# A nanobody interface on a CMP/dCMP-type deaminase domain-containing protein

The site considered here, on a CMP/dCMP-type deaminase domain-containing protein, poses a problem of mixed chemistry. A helix bearing both acidic and basic side chains lies beside loops rich in glycine, alanine, proline and leucine. A binder has to cover the nonpolar surface while compensating the charges and backbone groups that it shields from water.

Target sequence: METTDADLIKRAAEALNPQQLADGSWVADVGAAVEAGDGTVHTGASVGGYLSVCAEQSALSQMVSRTGPVLRRVVAVWADPDGGALHVLPPCGRCREFLRVLRQENLDAIVVLGPDHRTTLRELLPVHGWHAEQV

Starting nanobody: QVQLVESGGGLVQAGGSLRLSCAASGFTVSTHVMWWYRQAPGKEREWVAAISARDSSTWYADSVKGRFTISRDNAKNTVYLQMNSLKPEDTAVYYCNVLVFTGGIPVGDYWGQGTQVTVSA

The predicted pose of the binder on its target:
């Protein structure tokens, strides 16, 4: 049974726990949720700093360890520090490639951009890989 | 203590209108995203509409776009769902929902008791 995209946004928001580290970098100021191929939802939060981890990578790592590499949907959010306004973030280029290299079929995964707005990883990464054309 | 209380449901003929209210306490509606969901008999709960905290942007499920309008009255700490051109398929219990934050940290996901909307042919 599928959760709605709004439900997935809320699950991503539940992973938020923003804290500033001693060096001024932030952790958990972005939260992410992924829906696996079996319908389970896994969450993760960002780690900033010198060796950073995107929230999507964190959530995906949990999914892989628990159910496997099949991704159905992904979303990331951050919240205004002054209140509960939520902002849905598209994945950065590194995260787009990270999702794809895990499994080529993840190009068909849904990237949630808002409660009534979605796209596919394929649309966000139309040219990819190291074998585009042999000349 | 966070509470959400929905009201305004009832029986209405197809093509009619209803306005649902969600009175909130224990948090400030204007600083949170507010959500409406519905659950028809035998179906999973589904999202209907949302209103953002900051700029009051609104979002709707495809099945209700153009017919339903979410709004809020910050002075009354209340959220509304205006439902126009109602169809039998809109028959459901409607729930107001909020994920409450304190200092950027989520503290709870709260739901109202729901209000029944029945749309007769």
């Amino acid at each position: 049974m599928e959760t709605t995209d709004a439900d997935l946004i809320k699950r991503a928001a539940e992973a938020l726990n923003p804290q500033q580290l001693a060096d001024g970098s932030w952790v958990a100021d972005v939260g992410a949720a992924v829906e696996a191929g079996d319908g389970t939802v896994h969450t993760g939060a960002s780690v900033g700093g010198y060796l950073s981890v995107c929230a999507e990578q964190s959530a995906l790592s949990q999914m892989v360890s628990r159910t496997g590499p099949v991704l159905r949907r992904v979303v990331a959010v951050w919240a205004d520090p002054d209140g509960g306004a939520l902002h849905v973030l598209p994945p950065c280029g590194r995260c787009r490639e990270f999702l794809r290299v895990l499994r080529q079929e993840n190009l068909d995964a849904i990237v949630v951009l808002g409660p009534d707005h979605r796209t596919t990883l394929r649309e966000l990464l139309p040219v990819h890989g190291w074998h585009a054309e042999q000349v | 203590q966070v509470q959400l209380v929905e009201s305004g449901g009832g029986l209405v003929q197809a093509g009619g209108s209803l306005r649902l209210s969600c009175a909130a306490s224990g948090f400030t509606v204007s600083t949170h995203v507010m959500w409406w969901y519905r659950q028809a008999p035998g179906k999973e709960r589904e999202w209907v509409a949302a209103i953002s905290a900051r700029d009051s942007s609104t979002w709707y499920a495809d099945s209700v776009k153009g017919r339903f309008t979410i709004s809020r009255d910050n002075a009354k700490n209340t959220v509304y769902l205006q439902m126009n051109s109602l169809k039998p398929e809109d028959t459901a219990v409607y729930y107001c929902n909020v994920l409450v934050f304190t200092g950027g940290i989520p503290v709870g996901d709260y739901w109202g008791q729901g209000t029944q909307v029945t749309v007769s042919a």

All structures are models, and all effects on binding are predicted from them, not measured. Residues are numbered sequentially along each chain, without an antibody numbering scheme. Every replacement is in the binder and is made on the working design, meaning the best one up to that point.

## CDR2 and the residues facing the target helix

Design 1 combines A53L+N97I. Binder A53 rests against target A85, and binder N97 hydrogen-bonds to target K10. The pair is predicted to destabilize the complex greatly, and no reliable binding mode emerges. Crowding of the target loop and loss of a polar partner for the lysine are both plausible causes.

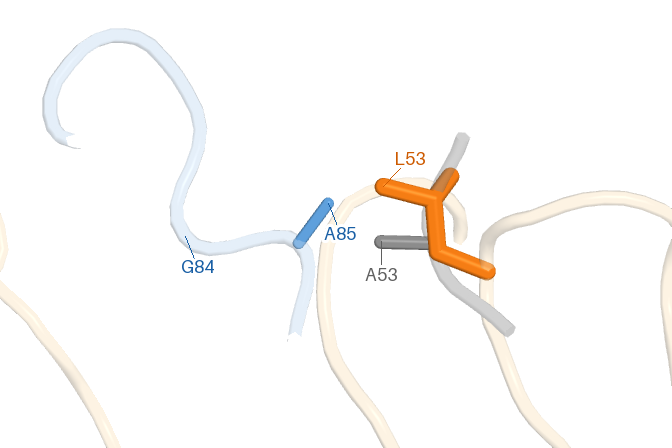
A53L is shown near target G84 and A85, with the old side chain in gray, the new one in orange and target residues in blue. These views use one predicted model apiece and draw its polar contacts as dashes; the discussion ignores those that don't recur across predictions.

Design 2, A53L+P106E, changes the same alanine along with a CDR3 proline that lies against target E14 and L16. A large destabilization is predicted, with the binder's placement left uncertain. The new glutamate may be repelled by target E14, although A53L could account for both this result and the previous one.

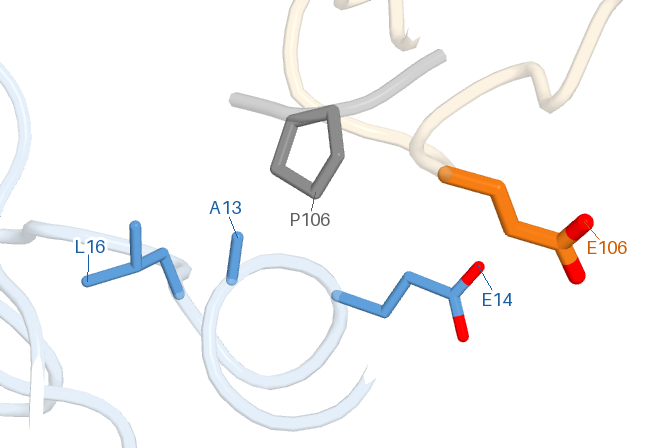
P106E is overlaid on the earlier design's pose beside target A13, E14 and L16.

In design 3, R54Y+W59I replaces an arginine that forms a salt bridge with target D80 and a tryptophan that covers target P115 and D116. This is predicted to destabilize the complex. Binder Y54 hydrogen-bonds to the backbone of target D82, binder I59 retains only target P115, and binder D62 now lies near the similarly charged target D116. Reduced packing and less favorable electrostatics may contribute, but neither replacement can be singled out.

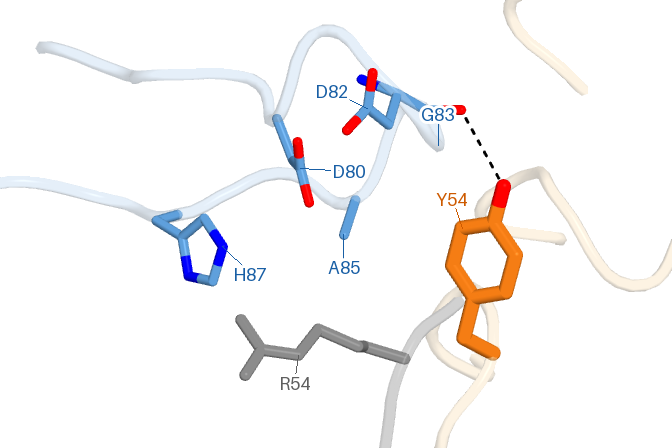
R54Y is shown among target D80, D82, G83, A85 and H87.

Design 4 carries V33Y+N97L, altering a valine in contact with target L86 and the asparagine bonded to target K10. The complex is predicted to be far less stable, and its geometry is unresolved. Tyrosine may be too large for binder position 33, while a leucine side chain cannot accept a hydrogen bond from lysine.

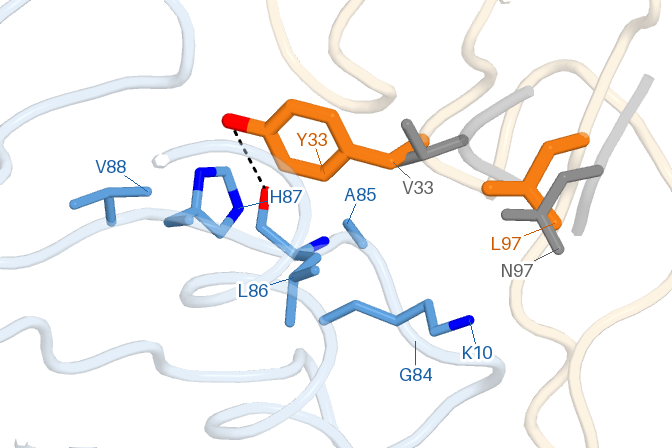
V33Y+N97L is shown with target K10 and the segment from G84 to V88.

## CDR3 and the adjoining CDR1 surface

Design 5 is F101Y+P106H. Binder F101 sits among target L16, A79, G84 and L86, and binder P106 meets target E14 and L16. These replacements are predicted to destabilize the complex severely. There is no dependable model of the new contacts, but both add polar groups near nonpolar surface, where they may shed water without finding a partner.

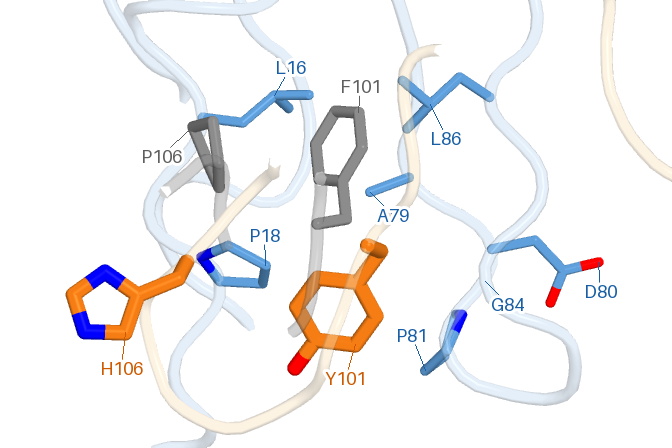
F101Y+P106H is shown with nearby target residues, including L16, P18, A79 and L86.

Design 6 makes the single replacement G103R, at a glycine that only grazes target P81. It is predicted to destabilize the complex. The arginine makes marginal contact with target P18 and P81, which does little to explain the result. Loss of glycine's backbone freedom is one possibility.

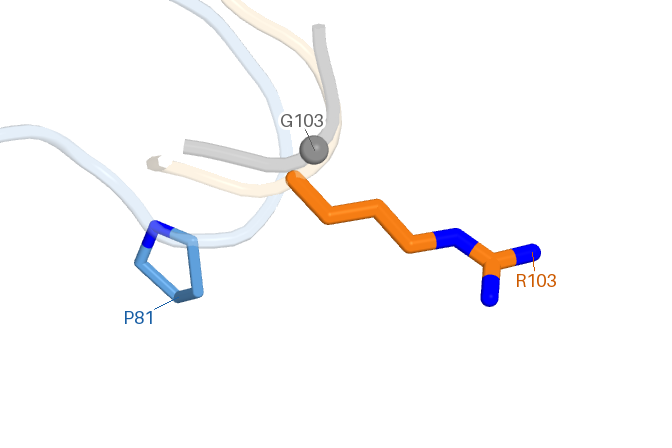
G103R is shown next to target P81.

Design 7, W35Y+P106Y, exchanges a tryptophan lying against target A6 and K10 and the proline beside target E14 and L16. Strong destabilization is predicted, without a trustworthy bound arrangement. The smaller ring at binder position 35 may cover the helix less well, though the effects of the two tyrosines cannot be separated.

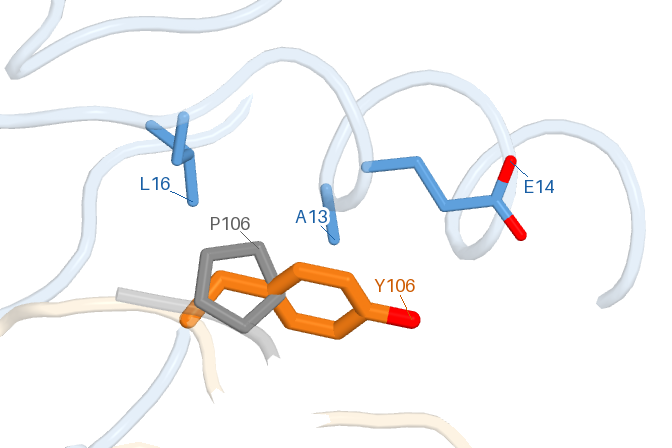
P106Y is shown beside target A13, E14 and L16.

In design 8, N97Y alone changes the hydrogen-bond partner of target K10. It is predicted to destabilize the complex greatly, and the binder cannot be placed with confidence. Here the loss belongs to a single position, which suggests that a compact polar side chain suits the space next to the lysine.

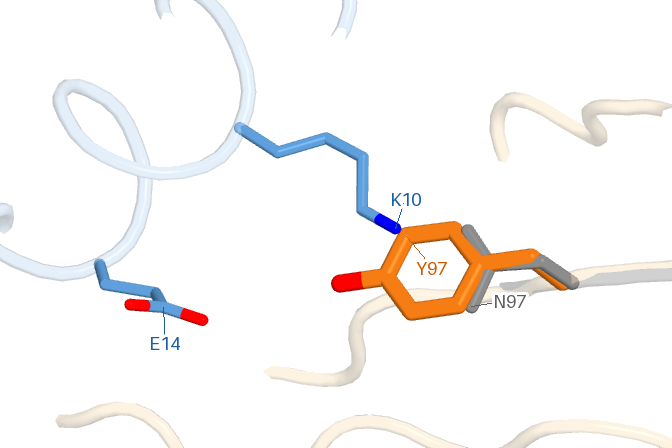
N97Y is superimposed on the earlier design's pose near target K10 and E14.

Design 9 introduces V33D+P106F, at the valine touching target L86 and the proline touching target E14 and L16. The pair is predicted to stabilize the complex, and this becomes the working design. Binder D33 contacts target A85 and hydrogen-bonds to the backbone of target L86. Binder F106 lies against target E14 and forms a main-chain hydrogen bond with the backbone of target L16.

Unlike proline, phenylalanine has a backbone NH to donate, and aspartate offers a short hydrogen-bond acceptor, so either replacement may help by satisfying the target's backbone. Elsewhere, binder Y37 gains packing and a hydrogen bond with target K10, binder R54 trades its salt bridge to target D80 for contact with H87, and binder L99 loses its packing against target A13 and E14.

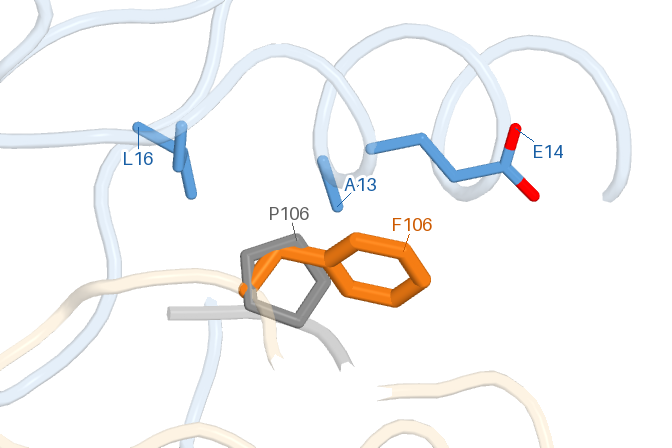
P106F is shown with target A13, E14 and L16.

## The CDR3 tip and the target loop around G84

Design 10 adds W35E+G104V. The tryptophan covers target A6 and K10, while the glycine lightly contacts target L16, P18 and A79 through P81. The complex is predicted to be greatly destabilized and has no well-defined arrangement. Glutamate gives up a broad aromatic surface, and valine may not fit where the CDR3 tip approaches the target.

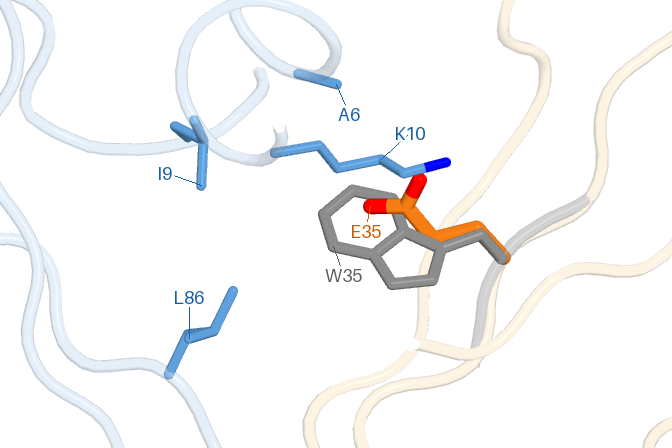
W35E is laid onto the earlier design's pose among target A6, I9, K10 and L86.

Design 11 is R54G+G103R. In the working design, binder R54 rests on target H87, and binder G103 shares a backbone hydrogen bond with target P81. Predicted stability is essentially unchanged, and the pair is not carried forward. Binder G54 has no persistent contact, and binder R103 only brushes target P18 and P81. These losses may be offset by a new hydrogen bond from the backbone of binder Y60 to target D116 and a salt bridge between binder D109 and target K10.

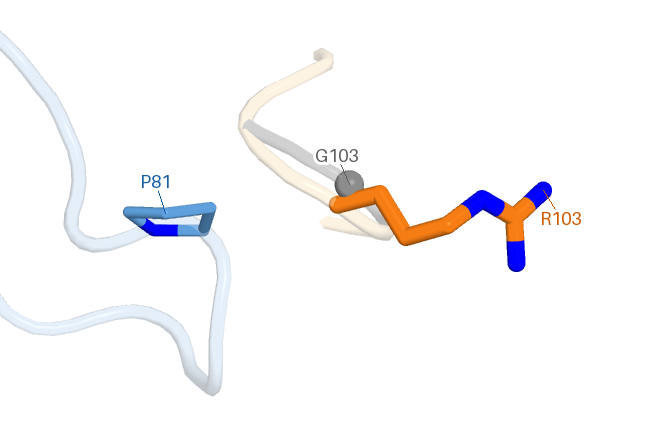
G103R is shown in relation to target P81.

Design 12, D33Q+T102L, replaces the aspartate that engages target A85 and the L86 backbone, together with a threonine at the edge of target P81. It is predicted to destabilize the complex sharply, leaving no credible binding mode. Glutamine may be too long for the aspartate's place, although a contribution from the leucine cannot be excluded.

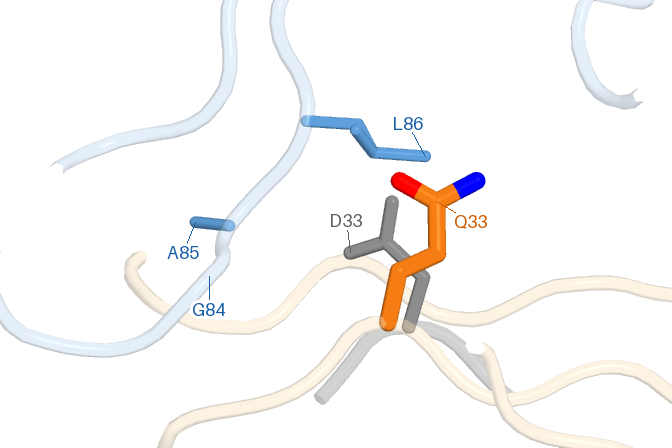
D33Q is shown beside target G84, A85 and L86.

In design 13, H32Y+D33T changes a histidine lying against target G83 and G84, along with the same aspartate. The pair is predicted to leave stability about the same, so the working design stands. Binder Y32 contacts target G84, whereas binder T33 scarcely reaches target L86 and lacks the backbone bond. Binder W35, W47 and Y60 gain contacts around target P115 and D116, while the bond from binder Y37 to target K10 and the contact of binder F101 with target G84 disappear. Gains and losses may balance, and the aspartate's hydrogen bond appears dispensable in this combination.

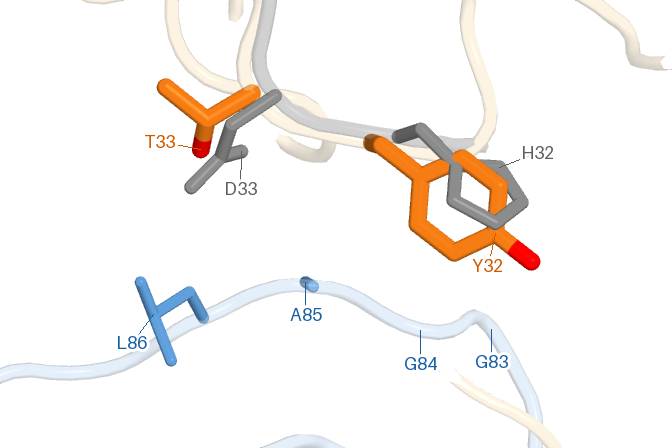
H32Y+D33T is shown along target G83, G84, A85 and L86.

Design 14 carries W35Q+G104Y, again changing the tryptophan on target A6 and K10 and the glycine that skirts target P18, P81 and their neighbors. A large destabilization is predicted, and the new contacts cannot be assigned. Lost helix coverage and crowding at the CDR3 tip would each fit, since neither position is changed alone.

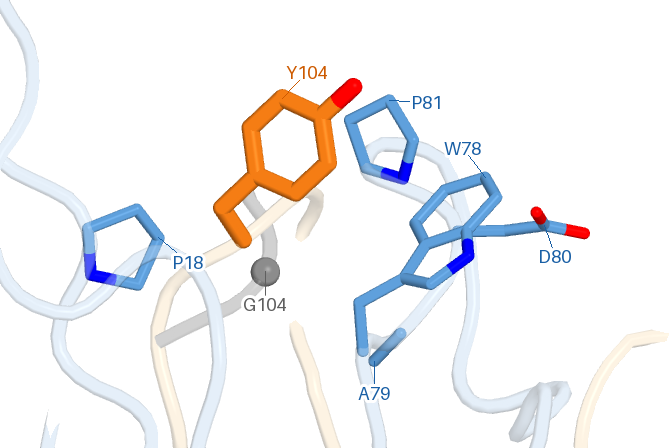
G104Y is overlaid on the earlier design's pose near target P18 and W78 through P81.

## Contacts with target H87, N17 and the helix

Design 15 makes R54Y alone, where the arginine lies against target H87. The replacement is predicted to stabilize the complex and joins the working design. Tyrosine keeps the histidine contact, and its rigid ring may pack there at less conformational cost. Binder W47 and the Y60 backbone also engage target D116, and target K10 gains a salt bridge with binder D109 while losing its bond to binder Y37.

The contrast with design 3 probably reflects context. There, R54Y came with W59I and removed a salt bridge, which by this stage is already absent.

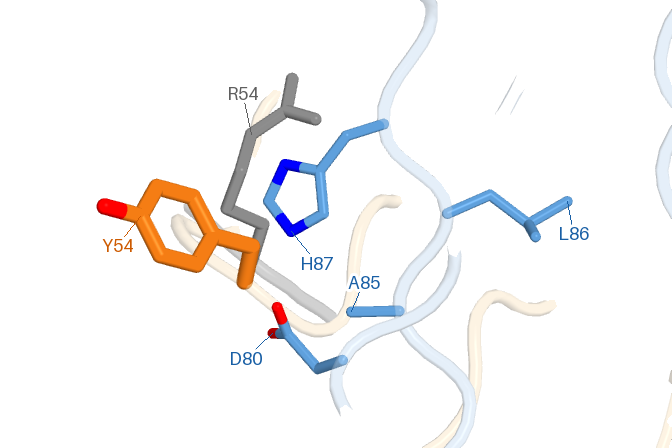
R54Y is shown with target D80, A85, L86 and H87.

Design 16 combines H32Y+I105R. Binder H32 touches target G84, and binder I105 touches target N17 and P18. The complex is predicted to be stabilized, and both replacements are carried forward. Binder Y32 stays against target G84, while binder R105 both contacts and hydrogen-bonds to target N17. Binder F106 now reaches target A13, although binder D33 and F101 lose packing against target A85 and G84, respectively. Pairing arginine with a polar residue is a plausible source of the gain, but the tyrosine may also contribute.

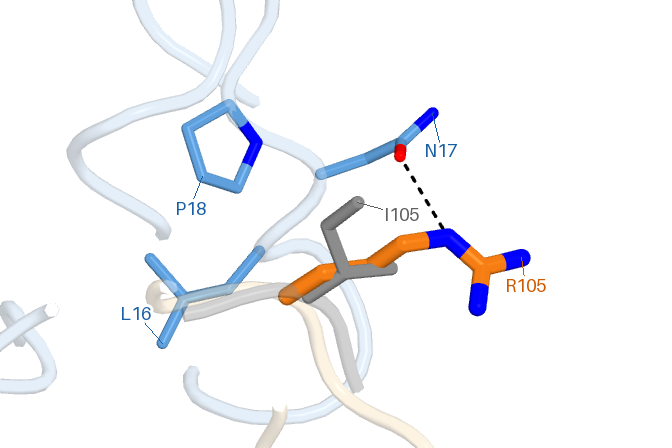
I105R is shown beside target L16, N17 and P18.

Design 17 is N97K+F106Y. The asparagine hydrogen-bonds to target K10, and the phenylalanine covers target A13 and E14 while its backbone pairs with that of target L16. These replacements are predicted to destabilize the complex greatly, with no reliable bound geometry. The new lysine may repel target K10, and the added hydroxyl may be poorly accommodated against the helix.

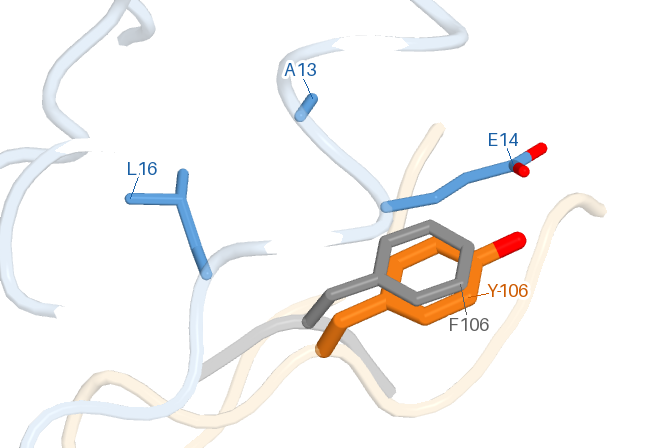
F106Y is superimposed on the earlier design's pose with target A13, E14 and L16.

## The interface as a whole

Design 16 is the best overall. It carries H32Y+V33D+R54Y+I105R+P106F and is predicted to form a far more stable complex than the starting nanobody, with a confidently modelled interface.

Final sequence: QVQLVESGGGLVQAGGSLRLSCAASGFTVSTYDMWWYRQAPGKEREWVAAISAYDSSTWYADSVKGRFTISRDNAKNTVYLQMNSLKPEDTAVYYCNVLVFTGGRFVGDYWGQGTQVTVSA

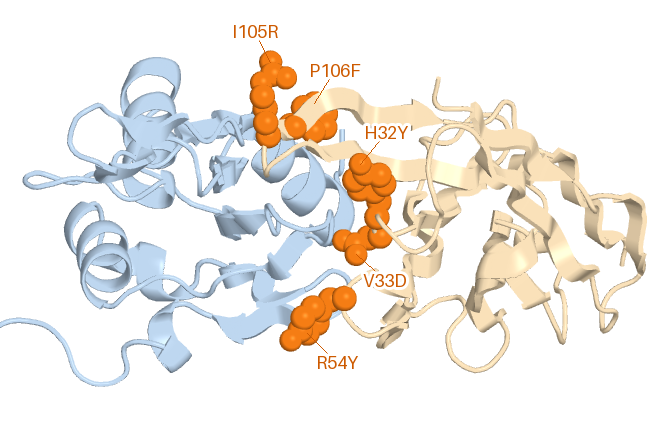
The final complex is shown with the target in pale blue, the binder in pale orange and the side chains that differ from the start as orange spheres.

Along the target helix, the predictions favor aromatic coverage combined with polar partners for the charges. Binder W35 covers target A6, binder Y37 bonds to target D7, and binder N97, L99 and D109 surround target K10. Nearby, binder W47 and W59 cover target P115 and D116, and binder K65 pairs with that aspartate.

Toward the other target loops, the favored residues are phenylalanine at binder positions 101 and 106, a short side chain such as aspartate at 33, and tyrosine at 54 against target H87. Binder R105, which bonds to target N17, is favored together with binder Y32. Hydrogen bonds from binder T31, D33 and F106 to the target backbone complete this surface. Among the retained replacements, only R54Y has a predicted benefit shown in isolation.

The predictions favor keeping binder N97 and, less decisively, G103. On the evidence of paired replacements only, they also argue against shrinking binder W35 or W59, enlarging A53 or G104, placing a long side chain at 33, or adding polar groups at 101 and 106.